Nanobody variants against a bacterial SMI1/KNR4 family protein

A proline in a short loop between two helices marked this site on the target, a bacterial SMI1/KNR4 family protein. Beside it lay the end of the target's last helix and its terminal serine. All structures and binding outcomes described here were computed predictions, with nothing measured at the bench.

Target sequence: MNKVELKQLLISSGVPKDLFSLDGGLPNESLCLNNADGIWEVYYSERGMKSQLQKFTSEEEACNYFYKNVLELLS

Starting nanobody sequence: DVQLVESGGGLVQPGGSLRLSCAASGFTFSDYALGWFRQAPGKEREFIGAISSKRGRTFYAVSEKGRFTISRDNSKNTLYLQMNSLRPEDTAVYYCAAGEYLSTFSESYYYWGQGTLVTVSS

A model of the two together, with the target as the first chain:
């Protein structure tokens, strides 16, 4: 899935908005998706730091990985 | 048979506190995310907060502003809602619900209790 589809899926599933960011940054206690110069990043943000950072060259791989990890946080 | 039974509702003065319980049976309690919802007369059912199954992660509606605390005790198959600084607008029937994932949408939950009435009045 792409980022637009991912956002729609998270919203339609009732995922709390405070648990994720699709625009990177260092929000409190959130799973984050970012694109830096064509490299997709998925990480957990807490206490102003990135943790468990994973990098992807494919938007589809990053978004699928992101969704799997959101469901893990919510289960 | 799956059952969720809320208890602990009643009459409380503004500024008071109340602890609600939701006793569960008929399913593996620790496998389910659990939520609290409420419905005031003439209003739609409102999400209060939820707690996930594996990680015990909690999320609260913004309207609660830190007044409510959700916890679960898997050894007693019981979900709790601690409510502090109660206001007249907290008057509602309070429902517990169980589902696969933590969600702010009532439609995502499979099992529901019958509710317990909380009245906040002078």
């Amino acid at each position: 899935m792409n980022k637009v589809e991912l956002k729609q899926l998270l919203i339609s599933s009732g995922v709390p908005k405070d648990l994720f960011s699709l625009d990177g940054g260092l929000p409190n206690e959130s799973l984050c998706l970012n694109n830096a110069d064509g490299i997709w990043e998925v990480y957990y943000s807490e206490r102003g730091m990135k943790s468990q950072l994973q990098k992807f060259t494919s938007e589809e791989e990053a978004c699928n990985y992101f969704y799997k990890n959101v469901l893990e946080l919510l289960s | 048979d799956v059952q969720l039974v809320e208890s602990g509702g009643g009459l409380v003065q503004p500024g008071g506190s109340l602890r609600l319980s939701c006793a569960a049976s008929g399913f593996t309690f620790s496998d389910y995310a659990l939520g609290w919802f409420r419905q005031a007369p003439g209003k739609e059912r409102e999400f209060i907060g939820a707690i996930s199954s594996k990680r015990g992660r909690t999320f609260y509606a913004v309207s609660e502003k830190g007044r409510f605390t959700i916890s679960r005790d898997n050894s007693k198959n019981t979900l709790y809602l601690q409510m502090n600084s109660l206001r007249p607008e907290d008057t509602a029937v309070y429902y517990c619900a169980a589902g696969e994932y933590l969600s702010t949408f009532s439609e995502s939950y499979y099992y529901w209790g019958q509710g317990t009435l909380v009245t906040v009045s002078s």

Residues were numbered sequentially along each chain, without an antibody numbering scheme. The starting binder met the target with its CDR2 and CDR3 loops. In CDR2, Ser52 rested against target Leu74, Lys54 met target Ser75, Arg57 reached target Leu19, Glu29 and Tyr44, and Phe59 covered target Pro16 and Asp18. In CDR3, the stretch from Tyr101 to Phe105 ran from target Leu71, Leu74 and Ser75 across to target Ser12, Ser13, Gly14 and Pro16. Each mutant carried one swap in the binder and was compared with the best design so far, from which it was made.

The first mutant changed Leu102 to Tyr in CDR3. The leucine had lain against target Pro16 and Leu74, with a main-chain hydrogen bond to the backbone of Leu74. This mutant ranked far worse than the start. It could not be placed reliably on the target, so its contacts were unknown. A long, rigid aromatic side chain may have been too large for the space between those residues.

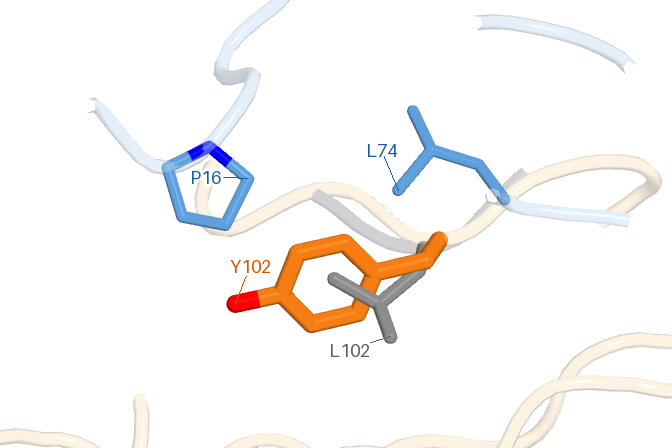
Binder Leu102 to Tyr, with the old side chain in gray, the new one in orange, and target Pro16 and Leu74 in blue. Dashes in these pictures mark polar contacts in a single prediction; some don't hold up in repeat predictions, and the text doesn't count them.

Next came Thr104 to Ser, also in CDR3. The threonine had hydrogen-bonded to the backbone of target Gly14 through its own backbone and its hydroxyl, while leaning on target Pro16. The swap was predicted to weaken binding. The modelled complex was too uncertain to read, but serine is threonine without the methyl group, so a loss of nonpolar contact was a plausible cause.

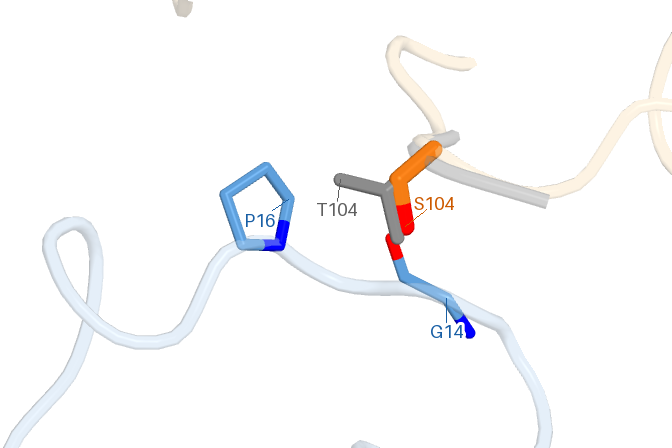
Binder Thr104 to Ser, shown with target Gly14 and Pro16.

In CDR2, Ser53 to Ala removed a hydroxyl from a residue that had only grazed target Ser75. The result was a better predicted binder, and it became the best design so far. Ala53 formed a backbone-to-backbone hydrogen bond with Ser75. Since a methyl group cannot make such a bond itself, alanine probably helped the loop settle with its main chain facing the end of the target.

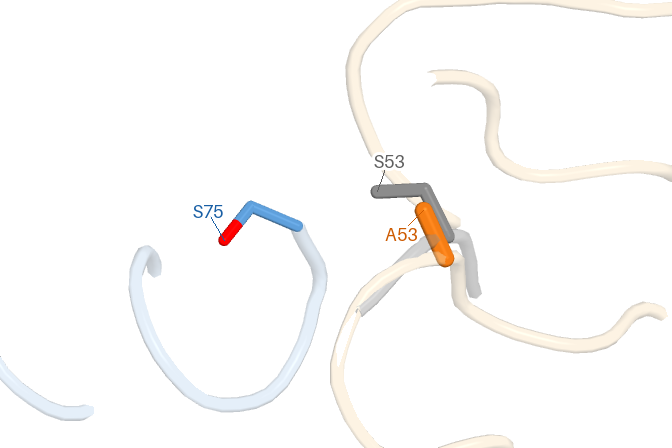
Binder Ser53 to Ala, beside target Ser75.

With Ala53 in place, the next swap was Arg57 to His in CDR2. The arginine had made hydrogen bonds to target Tyr44 and to the backbone of target Glu29, both strand residues. The mutant ranked worse. His57 lay against target Leu19 and made neither bond, which suggested that the shorter side chain could not carry its polar atoms as far as the strands.

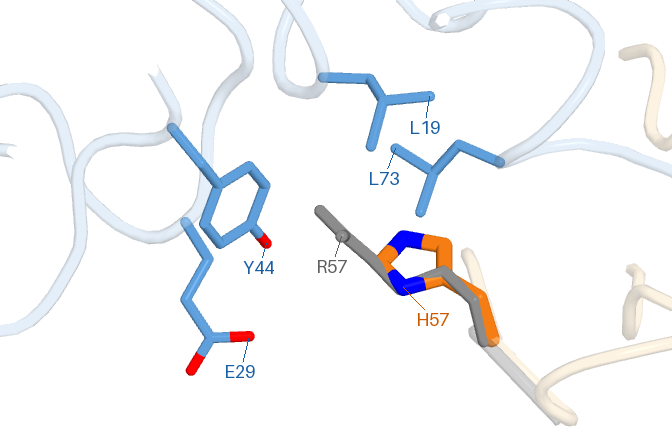
Binder Arg57 to His, with target Leu19, Glu29, Tyr44 and Leu73.

Ser103 to Tyr altered a CDR3 residue whose hydroxyl had bonded to the backbone of target Ser13, at the end of a helix. This change was predicted to impair binding. The tyrosine spread over target Ser13, Gly14 and Val15 without that bond, although binder Ser108 picked one up to the Ser13 backbone. In CDR2, Ser52 left target Leu74, Ala53 lost its bond to target Ser75, and Arg57 lost its bond to target Glu29. The bulky ring seemed to have shifted the binder enough to disturb the other loop.

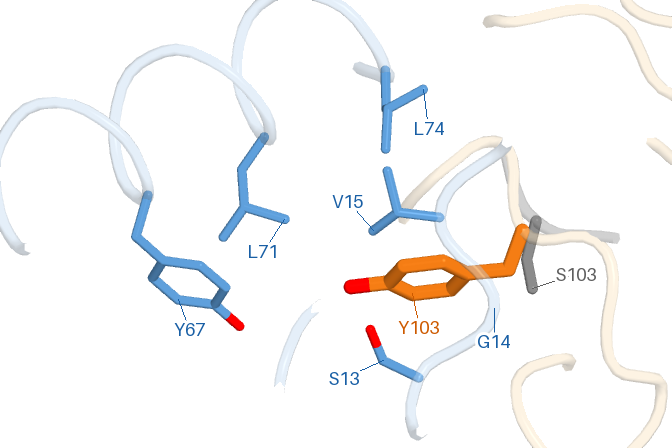
Binder Ser103 to Tyr, among target Ser13, Gly14, Val15, Tyr67, Leu71 and Leu74.

Glu100 to Arg reversed a charge in CDR3, where the glutamate had made only glancing contact with target Ser75. The mutant ranked higher, and Arg100 was carried forward with Ala53. The arginine merely brushed target Leu74 and Ser75, while binder Ser52 lost contact with target Leu74 and binder Phe59 with target Asp18. These contacts did not explain the gain. One possibility was longer-range electrostatics, because the target has more acidic residues than basic ones.

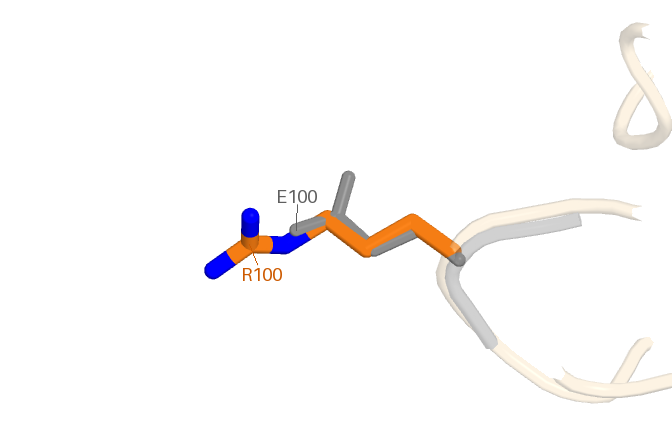
Binder Glu100 to Arg, with no target residue near enough to be drawn.

On this background, Arg57 to Ala shortened a side chain that now lay along target Glu29 as well as bonding to its backbone and to target Tyr44. The alanine mutant was a poorer predicted binder. Ala57 had no consistent contact with the target, so the cost most likely came from giving up the link to the strands.

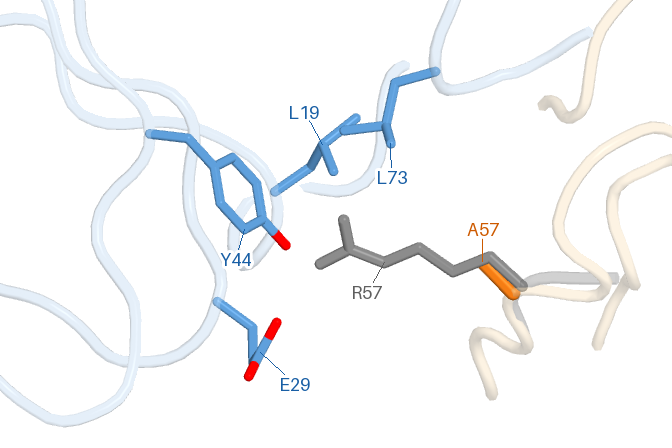
Binder Arg57 to Ala, shown with target Leu19, Glu29, Tyr44 and Leu73.

Lys54 to Asn followed in CDR2. In the best design so far, the lysine formed a salt bridge with target Glu72 and rested on target Ser75, to which it was also bonded backbone to backbone. The swap was predicted to weaken binding greatly. Asn54 kept the Ser75 contacts and added a hydrogen bond there, but the salt bridge was gone, and binder Arg57 lost its bond to the backbone of target Glu29. A neutral hydrogen bond was apparently a poor substitute for a long, positive side chain paired with the glutamate.

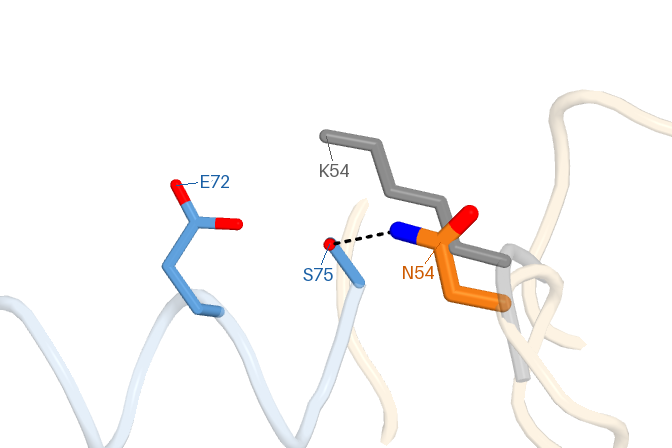
Binder Lys54 to Asn, near target Glu72 and Ser75.

Arg57 to Thr put a small, branched, polar residue where the arginine had engaged target Glu29 and Tyr44. It ranked far lower. Thr57 instead touched target Leu73 and bonded to its backbone, while binder Ser52 regained target Leu74 and binder Phe59 regained target Asp18. These additions evidently did not replace the reach to the strands, though the contacts left it unclear why threonine cost more than alanine.

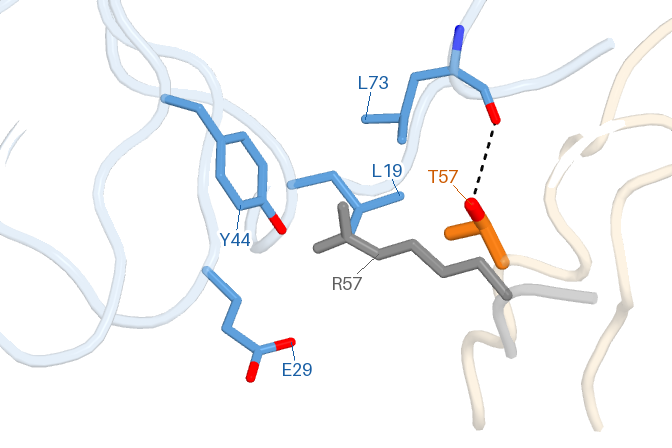
Binder Arg57 to Thr, with target Leu19, Glu29, Tyr44 and Leu73.

Thr104 to Ser was then made in the design carrying Ala53 and Arg100. As before, the threonine had bonded to the backbone of target Gly14 and pressed against target Pro16. Here the mutant was a far poorer predicted binder. Ser104 preserved the hydrogen bonds to Gly14 but lost the contact with Pro16. That pointed to the threonine methyl, lying against the proline ring, as an important part of the interface.

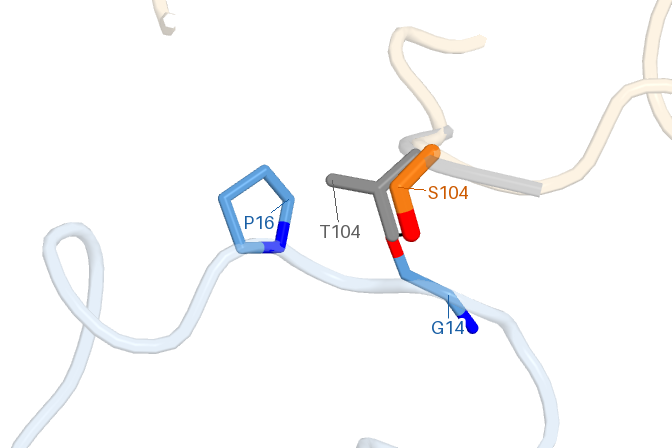
Binder Thr104 to Ser, beside target Gly14 and Pro16.

Leu102 to Ala trimmed the CDR3 side chain that sat against target Pro16 and Leu74. Predicted binding was about the same, and the leucine stayed. Ala102 kept the main-chain bond to Leu74 but gave up the nonpolar contacts, while binder Phe59 came into contact with target Leu74. The phenylalanine may have made up for the missing atoms, and the full bulk of leucine appeared unnecessary.

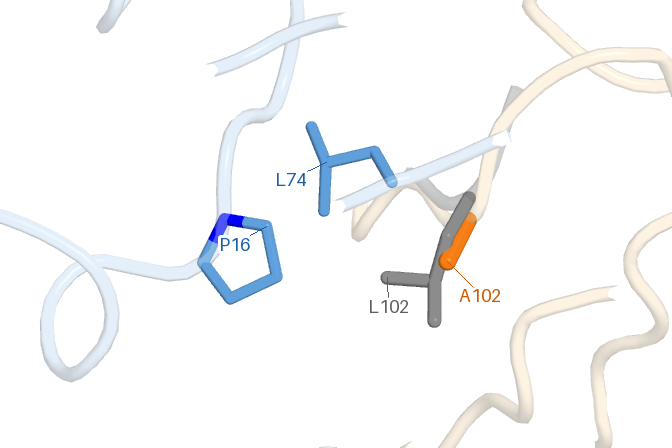
Binder Leu102 to Ala, with target Pro16 and Leu74.

Arg57 to Lys exchanged one positive side chain for another at the position that bonded to target Tyr44 and the backbone of target Glu29. The mutant ranked lower. Lys57 still bonded to Tyr44, formed a salt bridge with Glu29 and touched target Leu73, but the bond to the Glu29 backbone was missing. Charge alone seemed insufficient. Arginine's flat guanidinium group spreads its hydrogen-bond donors more widely than lysine's amine, which probably suited this pair of partners.

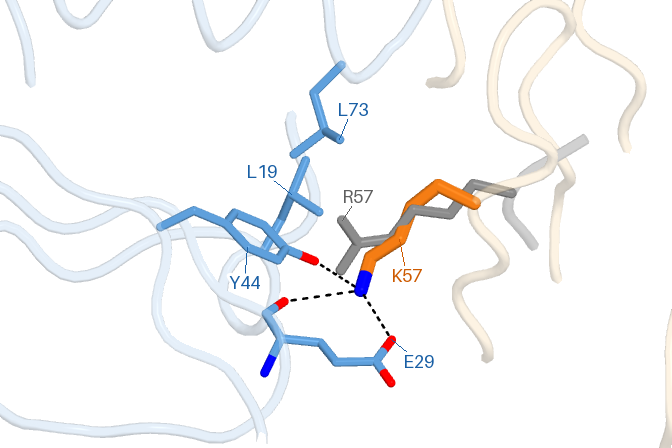
Binder Arg57 to Lys, among target Leu19, Glu29, Tyr44 and Leu73.

In CDR3, Tyr101 to Trp enlarged the ring that had covered target Leu71, Leu74 and Ser75. This swap was predicted to impair binding severely. Trp101 stayed on the leucines and bonded to the backbone of target Ser13, but left Ser75. Elsewhere, binder Ser52, Arg55 and Arg57 gained contact with target Leu74, Leu73 and Leu19, respectively, while binder Phe59 came off target Leu19 and binder Thr104 came off target Pro16. The larger ring may have tilted the binder, sacrificing the same proline contact that serine at position 104 had lost.

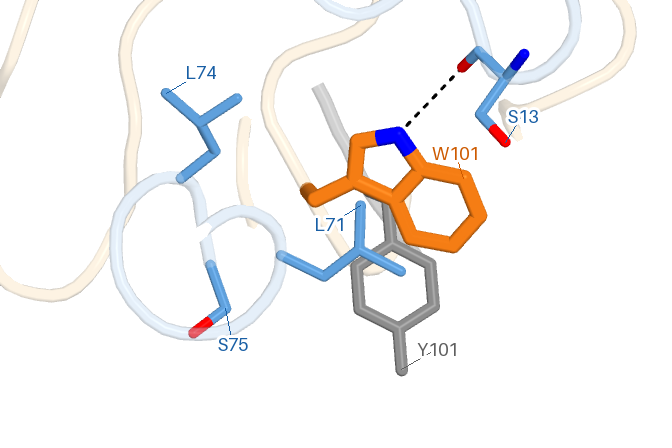
Binder Tyr101 to Trp, shown with target Ser13, Leu71, Leu74 and Ser75.

Ser103 to Leu placed a nonpolar side chain where the serine had bonded to the backbone of target Ser13. A poorer predicted binder resulted. Leu103 lay on target Gly14 and Val15, and binder Phe59 moved from target Leu19 to Asp18. As with tyrosine at this position, the added surface contact did not appear to repay the lost hydrogen bond.

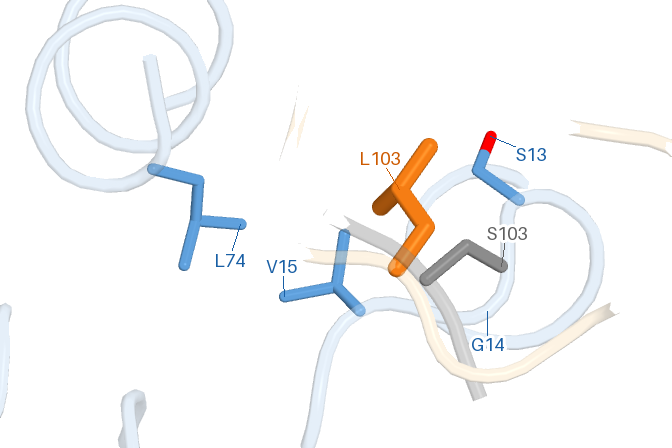
Binder Ser103 to Leu, near target Ser13, Gly14, Val15 and Leu74.

Thr104 to Tyr introduced an aromatic ring at the residue that bonded to target Gly14 and leaned on target Pro16. It ranked worse than the best design so far. Tyr104 kept the main-chain bond and lay against Gly14 and Pro16, and binder Arg55 gained contact with target Leu73. The side-chain bond to the Gly14 backbone was lost, however, presumably because tyrosine holds its hydroxyl too far out. Together with the serine mutants, this suggested that the position needed a close hydroxyl and a nonpolar group at once.

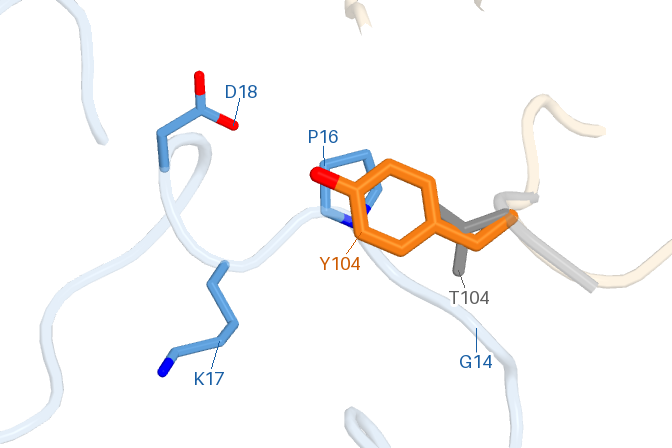
Binder Thr104 to Tyr, with target Gly14, Pro16, Lys17 and Asp18.

Ser103 to Ala left a methyl group in place of the side chain bonded to the backbone of target Ser13. The swap was predicted to weaken binding by a large margin. Ala103 only skimmed target Ser13 and Gly14, and binder Phe59 again traded target Leu19 for Asp18. Every replacement for Ser103 had lost its hydrogen bond. Alanine may have fared worst because, unlike leucine or tyrosine, it offered almost no contact in return.

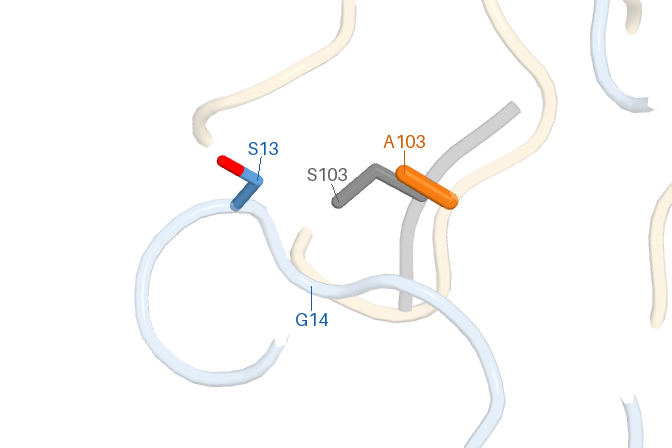
Binder Ser103 to Ala, beside target Ser13 and Gly14.

Leu102 to Val put a shorter, beta-branched side chain at the position that touched target Pro16 and Leu74 and bonded to the Leu74 backbone. This was predicted to strengthen binding, and the mutant became the best design so far. Val102 kept all of those contacts, and binder Phe59 also reached target Leu74. Valine seemed small enough to admit the phenylalanine, as alanine had, yet large enough to keep its own contacts. A tight space would also fit the result with tyrosine.

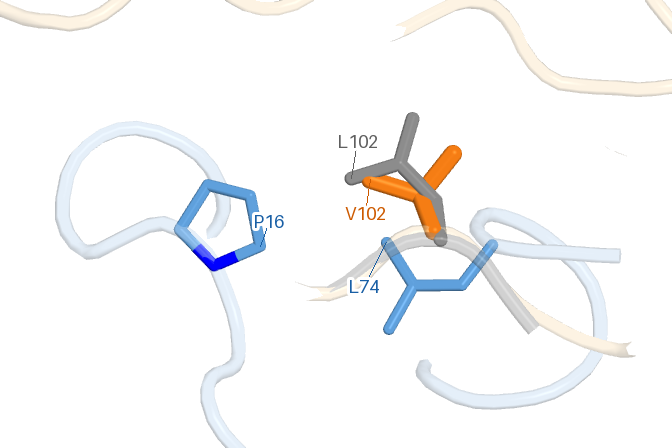
Binder Leu102 to Val, shown with target Pro16 and Leu74.

With Val102 carried forward, Ala53 to Gln lengthened the CDR2 residue whose main chain bonded to that of target Ser75. The ranking was essentially unchanged, and the alanine was retained. Gln53 rested against Ser75 without the backbone bond, so the new contact may have roughly offset the lost one.

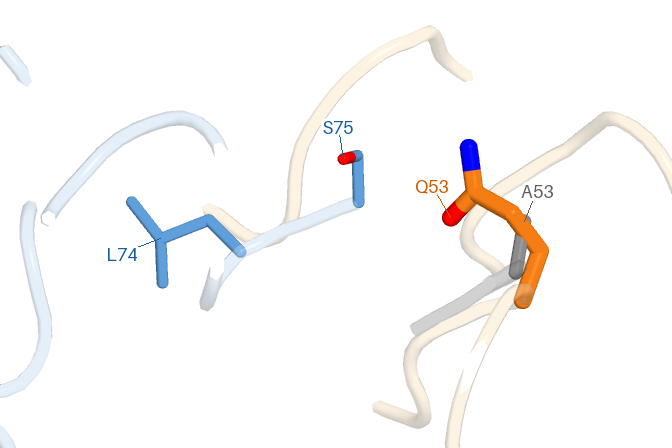
Binder Ala53 to Gln, near target Leu74 and Ser75.

The best design overall combined Ser53 to Ala, Glu100 to Arg and Leu102 to Val. It ranked far better than the start, and its interface was predicted with confidence.

Final nanobody sequence: DVQLVESGGGLVQPGGSLRLSCAASGFTFSDYALGWFRQAPGKEREFIGAISAKRGRTFYAVSEKGRFTISRDNSKNTLYLQMNSLRPEDTAVYYCAAGRYVSTFSESYYYWGQGTLVTVSS

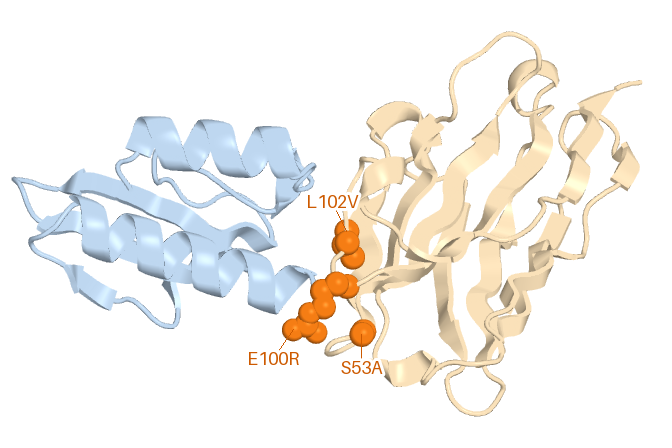
The whole final complex, with the target in pale blue, the binder in pale orange, and the side chains that differ from the start as orange spheres.

Taken together, the predictions favored a binder that hydrogen-bonded to the target's exposed backbone and fitted compact side chains around target Pro16 and Leu74. In CDR3, that meant serine at 103 to bond to target Ser13, and threonine at 104 to bond to target Gly14 while touching Pro16. Position 102 did best with a modest nonpolar residue, valine, whose main chain paired with target Leu74. Binder Tyr101 covered the end of the target's last helix. Binder Phe59 lay on target Pro16, Leu19 and Leu74, Phe105 on target Ser12 to Gly14, and Arg55 on target Leu73, although these three were never varied.

In CDR2, the predictions favored long, positive side chains: lysine at 54 for target Glu72, and specifically arginine at 57 for target Glu29 and Tyr44. At the rim of the binder's interface, alanine at 53 was preferred to serine, with glutamine about equal to alanine, and arginine at 100 was preferred to glutamate. The swaps to avoid were larger side chains at binder positions 101 to 104, loss of the hydroxyl at 103 or the methyl at 104, and shorter residues at 54 or 57. Added contacts were a poor guide to predicted binding when they came at the cost of these interactions.